The site on this interleukin from the sturgeon Acipenser oxyrinchus oxyrinchus posed a problem of mixed chemistry. Its largely helical surface was rich in carboxylates, among them E40, D42, E61 and D65, yet it also held a basic R35 and the nonpolar L39 and L64. A partner had to replace the water around charged groups while fitting the hydrocarbon between them.

Target sequence: MSTDIKQLLQCRNPENLEDYYTPEYEPMCEATALRCFSLELDTWLQNYKGENRNQAENHVECFLDTAGYVAEEAQNQSCNKTCEEYDTKKSQQFLHALENFIQESISNK

Starting binder, 81 residues: MNLSPEEQKAVLSEIRRLLREAIFAQPDGEGVARAAEESLARGLEFLRRNVPDLYERASRALARRYRELAALRARRLARRQ

Modelled complex:
Amino acid sequence: MSTDIKQLLQCRNPENLEDYYTPEYEPMCEATALRCFSLELDTWLQNYKGENRNQAENHVECFLDTAGYVAEEAQNQSCNKTCEEYDTKKSQQFLHALENFIQESISNK
Amino acid sequence: MNLSPEEQKAVLSEIRRLLREAIFAQPDGEGVARAAEESLARGLEFLRRNVPDLYERASRALARRYRELAALRARRLARRQ
């Protein structure tokens, strides 16, 4: 997961002007936040117009294969938030936030 | 038919790609969720026939995911106006 996000940060797409819902780390909403990141990453890939699209797509799919199963199996949520309640960030800040989120999730077990 | 773990991931990835294309081809919000569910159902039928254990585990998760993606996209499009 974290390695794939580091690779995506190297795939600059300056024409991507979309705002992406960007969850903040909250222990009680971890699964919800991860699901929201995953959904927004699908949109990010759809809007990707940079070089090496196939490489970016492979990293997103690898992340989604791992994150999707983890979020669904967890299903342990006391979180009432929807993805639209989170603040938005542009492409690069969104990816940085996702990387930081993954690092915090690993650190907090 | 027995698929390796790598082949199973490839099938799921391809279904995900097809559904992403279907979702982003739809301009409105209400049709997007239904189209995604219909396209997902066809892909899941392939899994049901060939990889039934994966089908049972994945079917709800994949359908839910792309229903949510379609809904989120529709709300985002509505906000641009």

The binder faced the site with helices 1 and 3. Each mutant was compared with the parent sequence, meaning the best design up to that point. All structures and binding outcomes described here were computed, and none was measured.

## R65E

The binder's R65, on helix 3, formed a salt bridge with target D42, hydrogen-bonded to the S38 backbone and lay against S38 and L64. With R65E swapped in, predicted binding became far weaker. No reliable pose emerged, plausibly because a carboxylate now faced the carboxylate of D42.

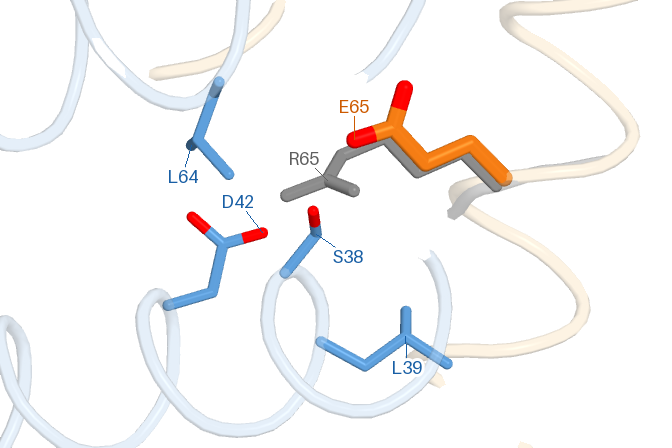
R65E beside target S38, L39, D42 and L64, with the old side chain gray, the new one orange and target residues blue. In every panel, a dashed line is a polar contact in that particular model; the discussion ignores those that don't recur across predictions.

## R76G

Further along helix 3, R76 paired with target E40. For R76G, the computed verdict was strongly unfavorable. The complex could not be modelled with confidence. Glycine offered no charge to E40 and may also have loosened the helix.

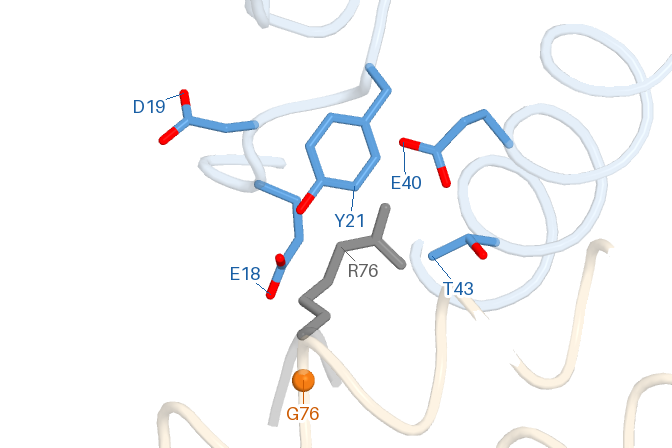
R76G, overlaid on the earlier pose, near target E18, Y21 and E40.

## S13W

On helix 1, the small S13 hydrogen-bonded to target E61. The S13W mutant was predicted to bind far more tightly than the parent sequence. The indole rested on target N58, E61 and C62 and hydrogen-bonded to D65, probably succeeding because it covered surface beyond serine's reach while still supplying a donor. This mutant became the parent sequence.

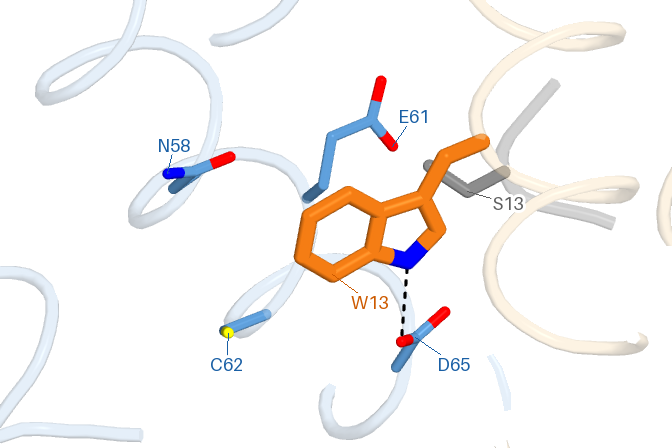
S13W with target N58, E61, C62 and D65.

## R16H

The binder's R16 bridged target E61 and D65, hydrogen-bonded to the E61 backbone and leaned on L64. R16H yielded a binder expected to grip less firmly. Histidine kept no steady contact, presumably being too short and too weakly charged. Binder K9 picked up a salt bridge to D65, and W13 shifted from target N58 and C62 toward L64 and D65, without making up the loss.

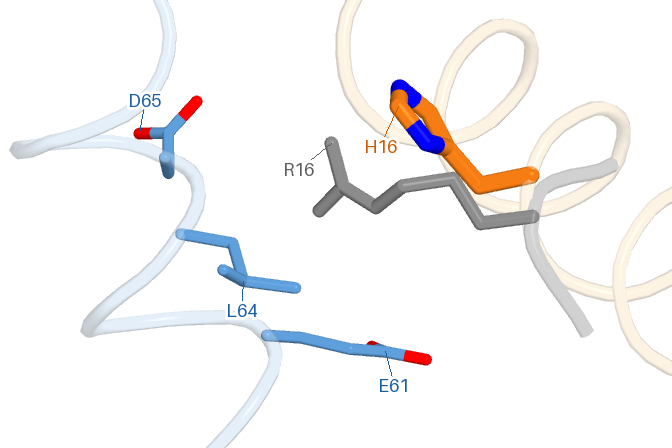
R16H with target E61, L64 and D65.

## R79F

Near the end of helix 3, R79 hydrogen-bonded to target Y21 and lay against E84. Substituting R79F left a much weaker binder in the prediction. No dependable pose was found, suggesting that this polar edge suited a flexible, charged donor better than a nonpolar ring.

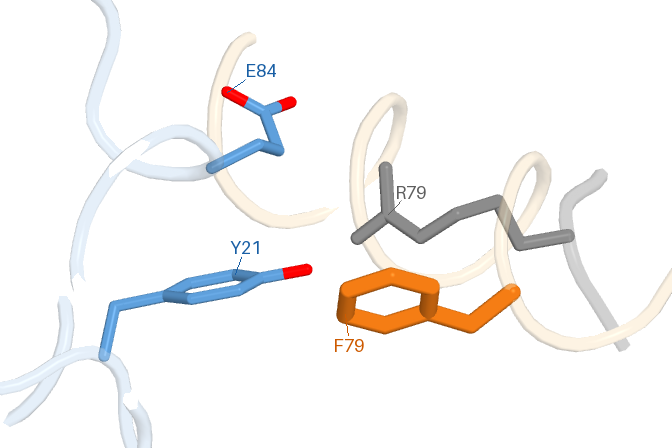
R79F, overlaid on the earlier pose, with target Y21 and E84.

## L69I

The binder's L69 packed against target L39 and D42. The modelled verdict on L69I was sharply unfavorable. Isoleucine touched the same residues, so the contacts did not explain the loss. Branching next to the backbone may have spoiled the fit or strained the helix.

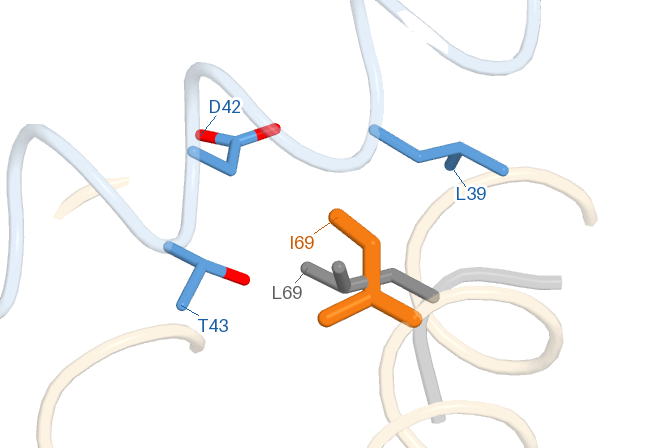
L69I with target L39, D42 and T43.

## L12I, R64S and Y66L

In the parent sequence, L12 grazed target D65, R64 rested on E72, and Y66 both packed against D42 and hydrogen-bonded to it. The combined L12I, R64S and Y66L mutant was predicted to bind less tightly. None of the new residues held a steady contact, and binder R65 slipped off target L39. Losing the tyrosine hydroxyl was a plausible cause, though the substitutions could not be separated.

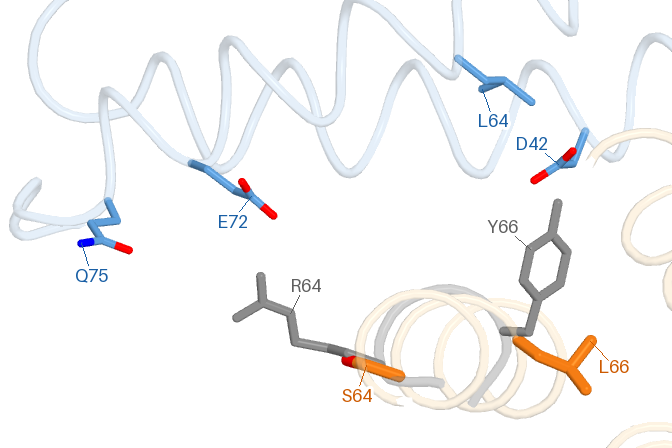
Y66L and R64S with target D42, L64, E72 and Q75.

## W13S, R65Q and Y66K

Binder W13 covered the patch around target E61, while R65 and Y66 both engaged D42. Together, W13S, R65Q and Y66K gave a far feebler computed grip. The mutant had no credible pose. Reverting position 13 surrendered an earlier gain, and altering both partners of D42 probably compounded the damage.

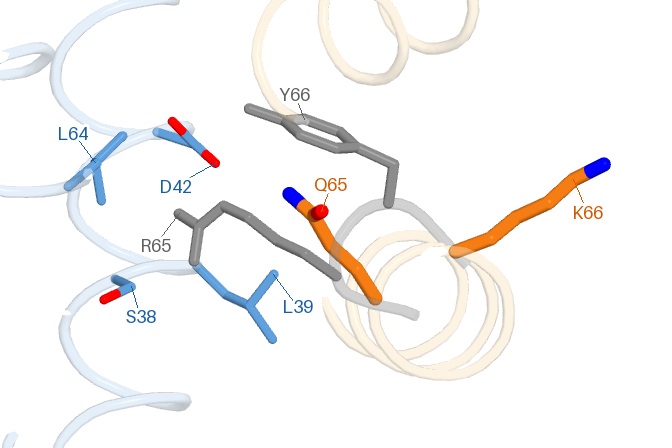
R65Q and Y66K with target S38, L39, D42 and L64.

## Y66R

Here Y66, with its ring and hydroxyl on target D42, was changed alone. With Y66R in place, predicted affinity fell steeply. Arginine found no lasting partner despite the nearby acid, and other contacts shifted, with binder R65 leaving target S38. The position apparently depended on tyrosine's shape and hydroxyl placement, which a positive charge could not replace.

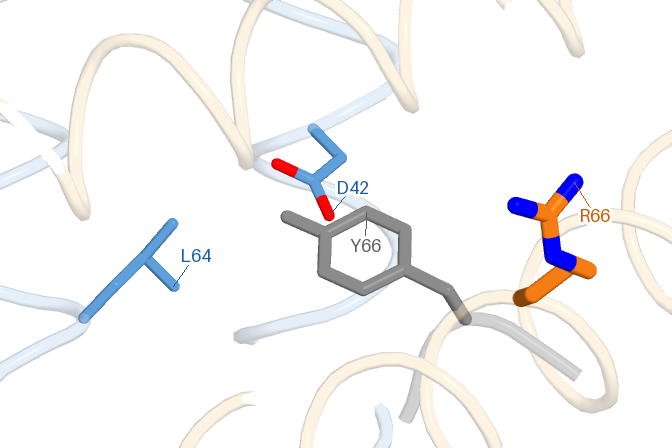
Y66R with target D42 and L64.

## K9Q, R64Y and R65H

Binder K9 only brushed target D65, R64 lay on E72, and R65 engaged S38, L39 and D42. For K9Q, R64Y and R65H together, the predicted verdict was favorable. Q9 remained marginal, but Y64 hydrogen-bonded to target R35 and packed against R35 and Q75. H65 retained the packing on S38 and L39 and hydrogen-bonded to D42, while binder R60 gained a salt bridge to target E72.

Replacing a cation near target R35 with an aromatic partner may have helped, although no substitution could be credited alone. All were carried into the new parent sequence.

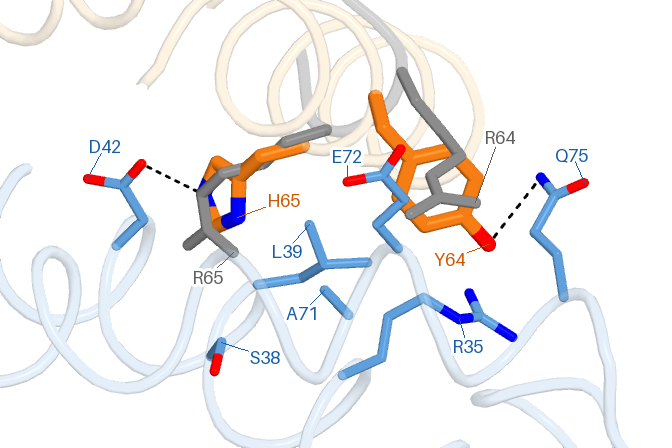
R65H and R64Y with target R35, S38, L39, D42, E72 and Q75.

## H65F, E68L and L72Q

The binder's H65, E68 and L72 all touched target L39. H65 also bonded to D42, E68 paired with R35, and L72 reached Y21 and C83. The H65F, E68L and L72Q mutant was expected to bind far less tightly. Its placement was uncertain, perhaps because nonpolar groups now faced charges while an amide occupied a hydrophobic spot.

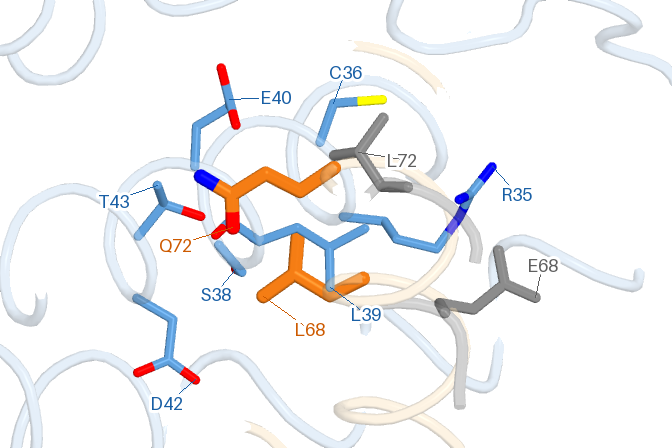
L72Q and E68L, overlaid on the earlier pose, near target R35, L39 and E40.

## R20K, F24P and Y64F

Binder R20 bridged target D42 and E61, F24 covered T43 and Q46, and Y64 bonded to R35. R20K, F24P and Y64F produced a much looser predicted grip. Lysine preserved the salt bridges, but proline scarcely reached Q46, and F64 kept only its packing on R35. Lost aromatic coverage, the missing hydroxyl and proline's distortion of helix 1 could each have contributed.

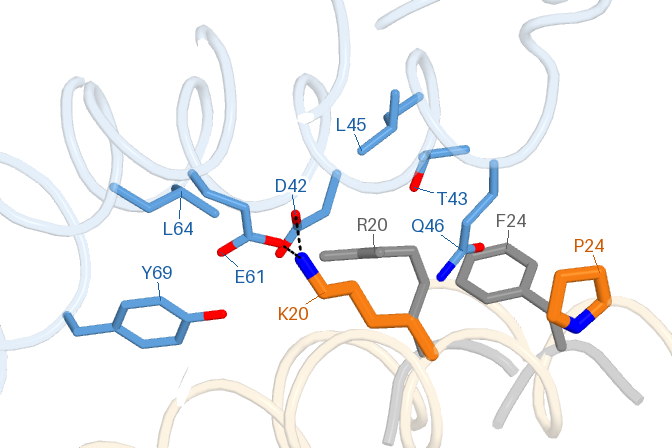
R20K and F24P with target D42, T43, Q46 and E61.

## H65T

The parent sequence's H65 sat on target S38 and L39 and hydrogen-bonded to D42. Swapping in H65T made the modelled binder far weaker. Threonine merely skimmed L39. Since both arginine and histidine had served here, the likely requirement was a donor with enough reach for D42 and enough bulk to pack.

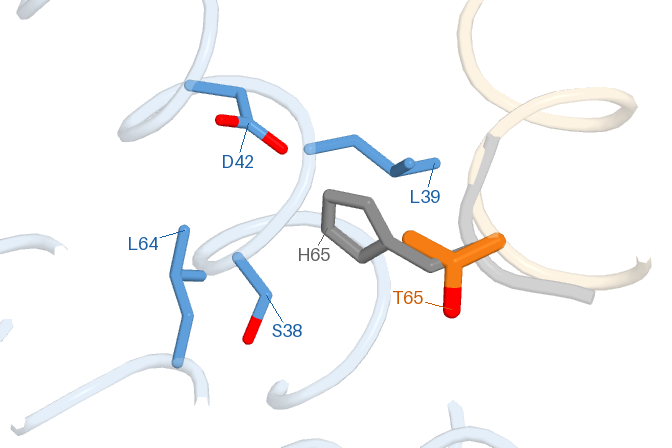
H65T with target S38, L39, D42 and L64.

## Y64T, E68K and L69F

Binder Y64 and E68 both held target R35, and L69 fitted against L39 and D42. On Y64T, E68K and L69F, the computed verdict was heavily unfavorable. No trustworthy pose resulted. Lysine may have repelled R35, threonine may have fallen short of it, and phenylalanine may have crowded a position already sensitive to shape.

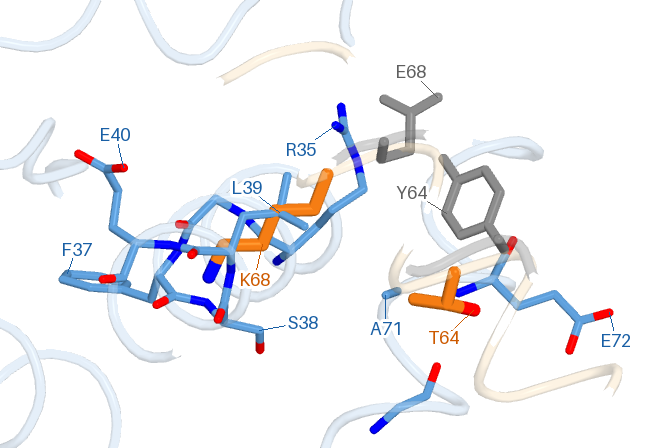
E68K and Y64T, overlaid on the earlier pose, near target R35, L39 and E72.

## A61F, Y64R and Y66L

Binder A61 lightly touched target G68 and E72, Y64 engaged R35 and Q75, and Y66 held D42. The A61F, Y64R and Y66L mutant was predicted to bind much less tightly. F61 packed on G68, but L66 made no stable contact, and R64, though paired with E72, stood close to the like-charged R35. That repulsion and the loss of tyrosine hydrogen bonds probably outweighed the new contacts.

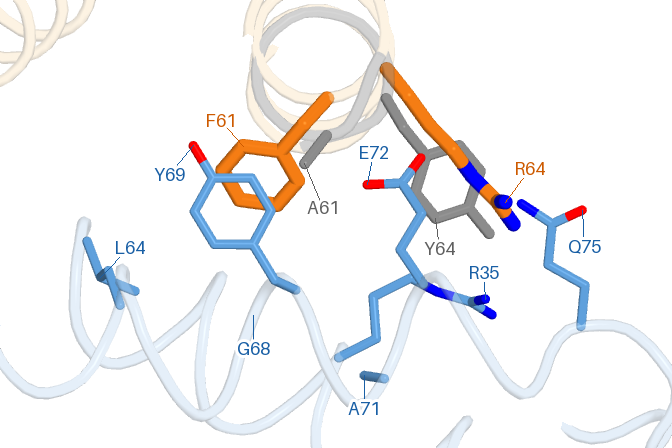
Y64R and A61F with target R35, G68, E72 and Q75.

## R20L

The binder's R20 formed salt bridges with target D42 and E61 and packed against D42 and Q46. R20L yielded a weaker computed grip. Leucine kept only the packing on D42, and binder R16 lost its hold on target L64 and the E61 backbone. The position seemed to need a long cation spanning the acids.

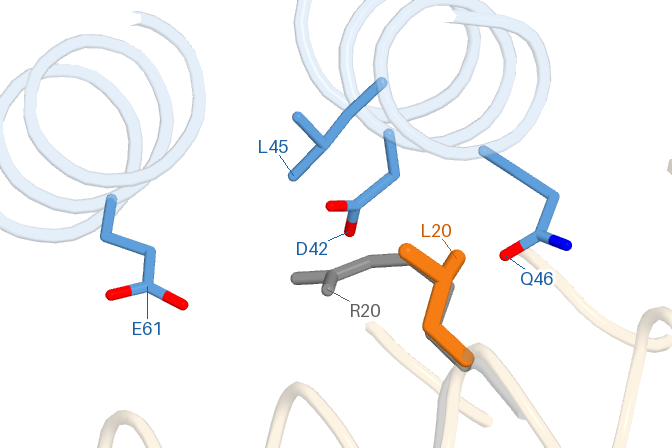
R20L with target D42, L45, Q46 and E61.

## What the site favored

The best design carried K9Q, S13W, R64Y and R65H. It was predicted to bind far better than the starting binder, with a confidently modelled interface.

Final sequence: MNLSPEEQQAVLWEIRRLLREAIFAQPDGEGVARAAEESLARGLEFLRRNVPDLYERASRALAYHYRELAALRARRLARRQ

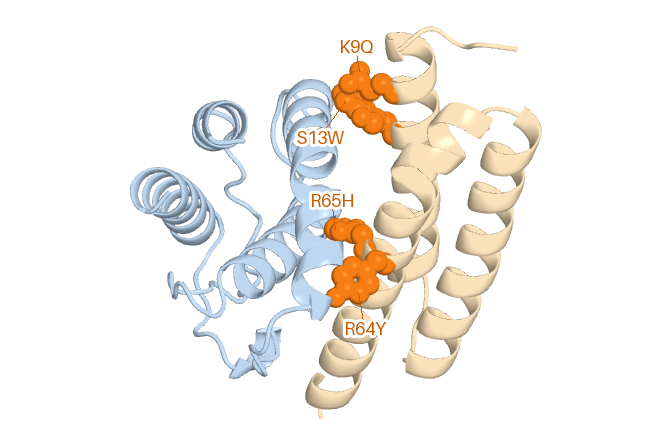
The final complex, with the target pale blue, the binder pale orange and side chains differing from the start as orange spheres.

On helix 1, the predictions favored tryptophan at binder position 13, the clearest single gain, and long cations at 16 and 20 facing target E61, D65 and D42. F24 covered target T43 and Q46, though it was never tested alone.

On helix 3, they favored a sizeable donor at 65 and tyrosine at 66, both directed at target D42, with leucine at 69 against L39. Arginines at 76 and 79 suited the edge formed by target E40, Y21 and E84. Evidence from combined substitutions also supported binder Y64 and E68 beside target R35, and L72 against L39.

The predictions disfavored an acid facing target D42, cations near R35, shortened or nonpolar replacements for polar anchors, and glycine or proline within the helices. Even isoleucine for leucine at binder position 69 was costly, suggesting that matching charge and polarity sufficed only when the shape also fitted.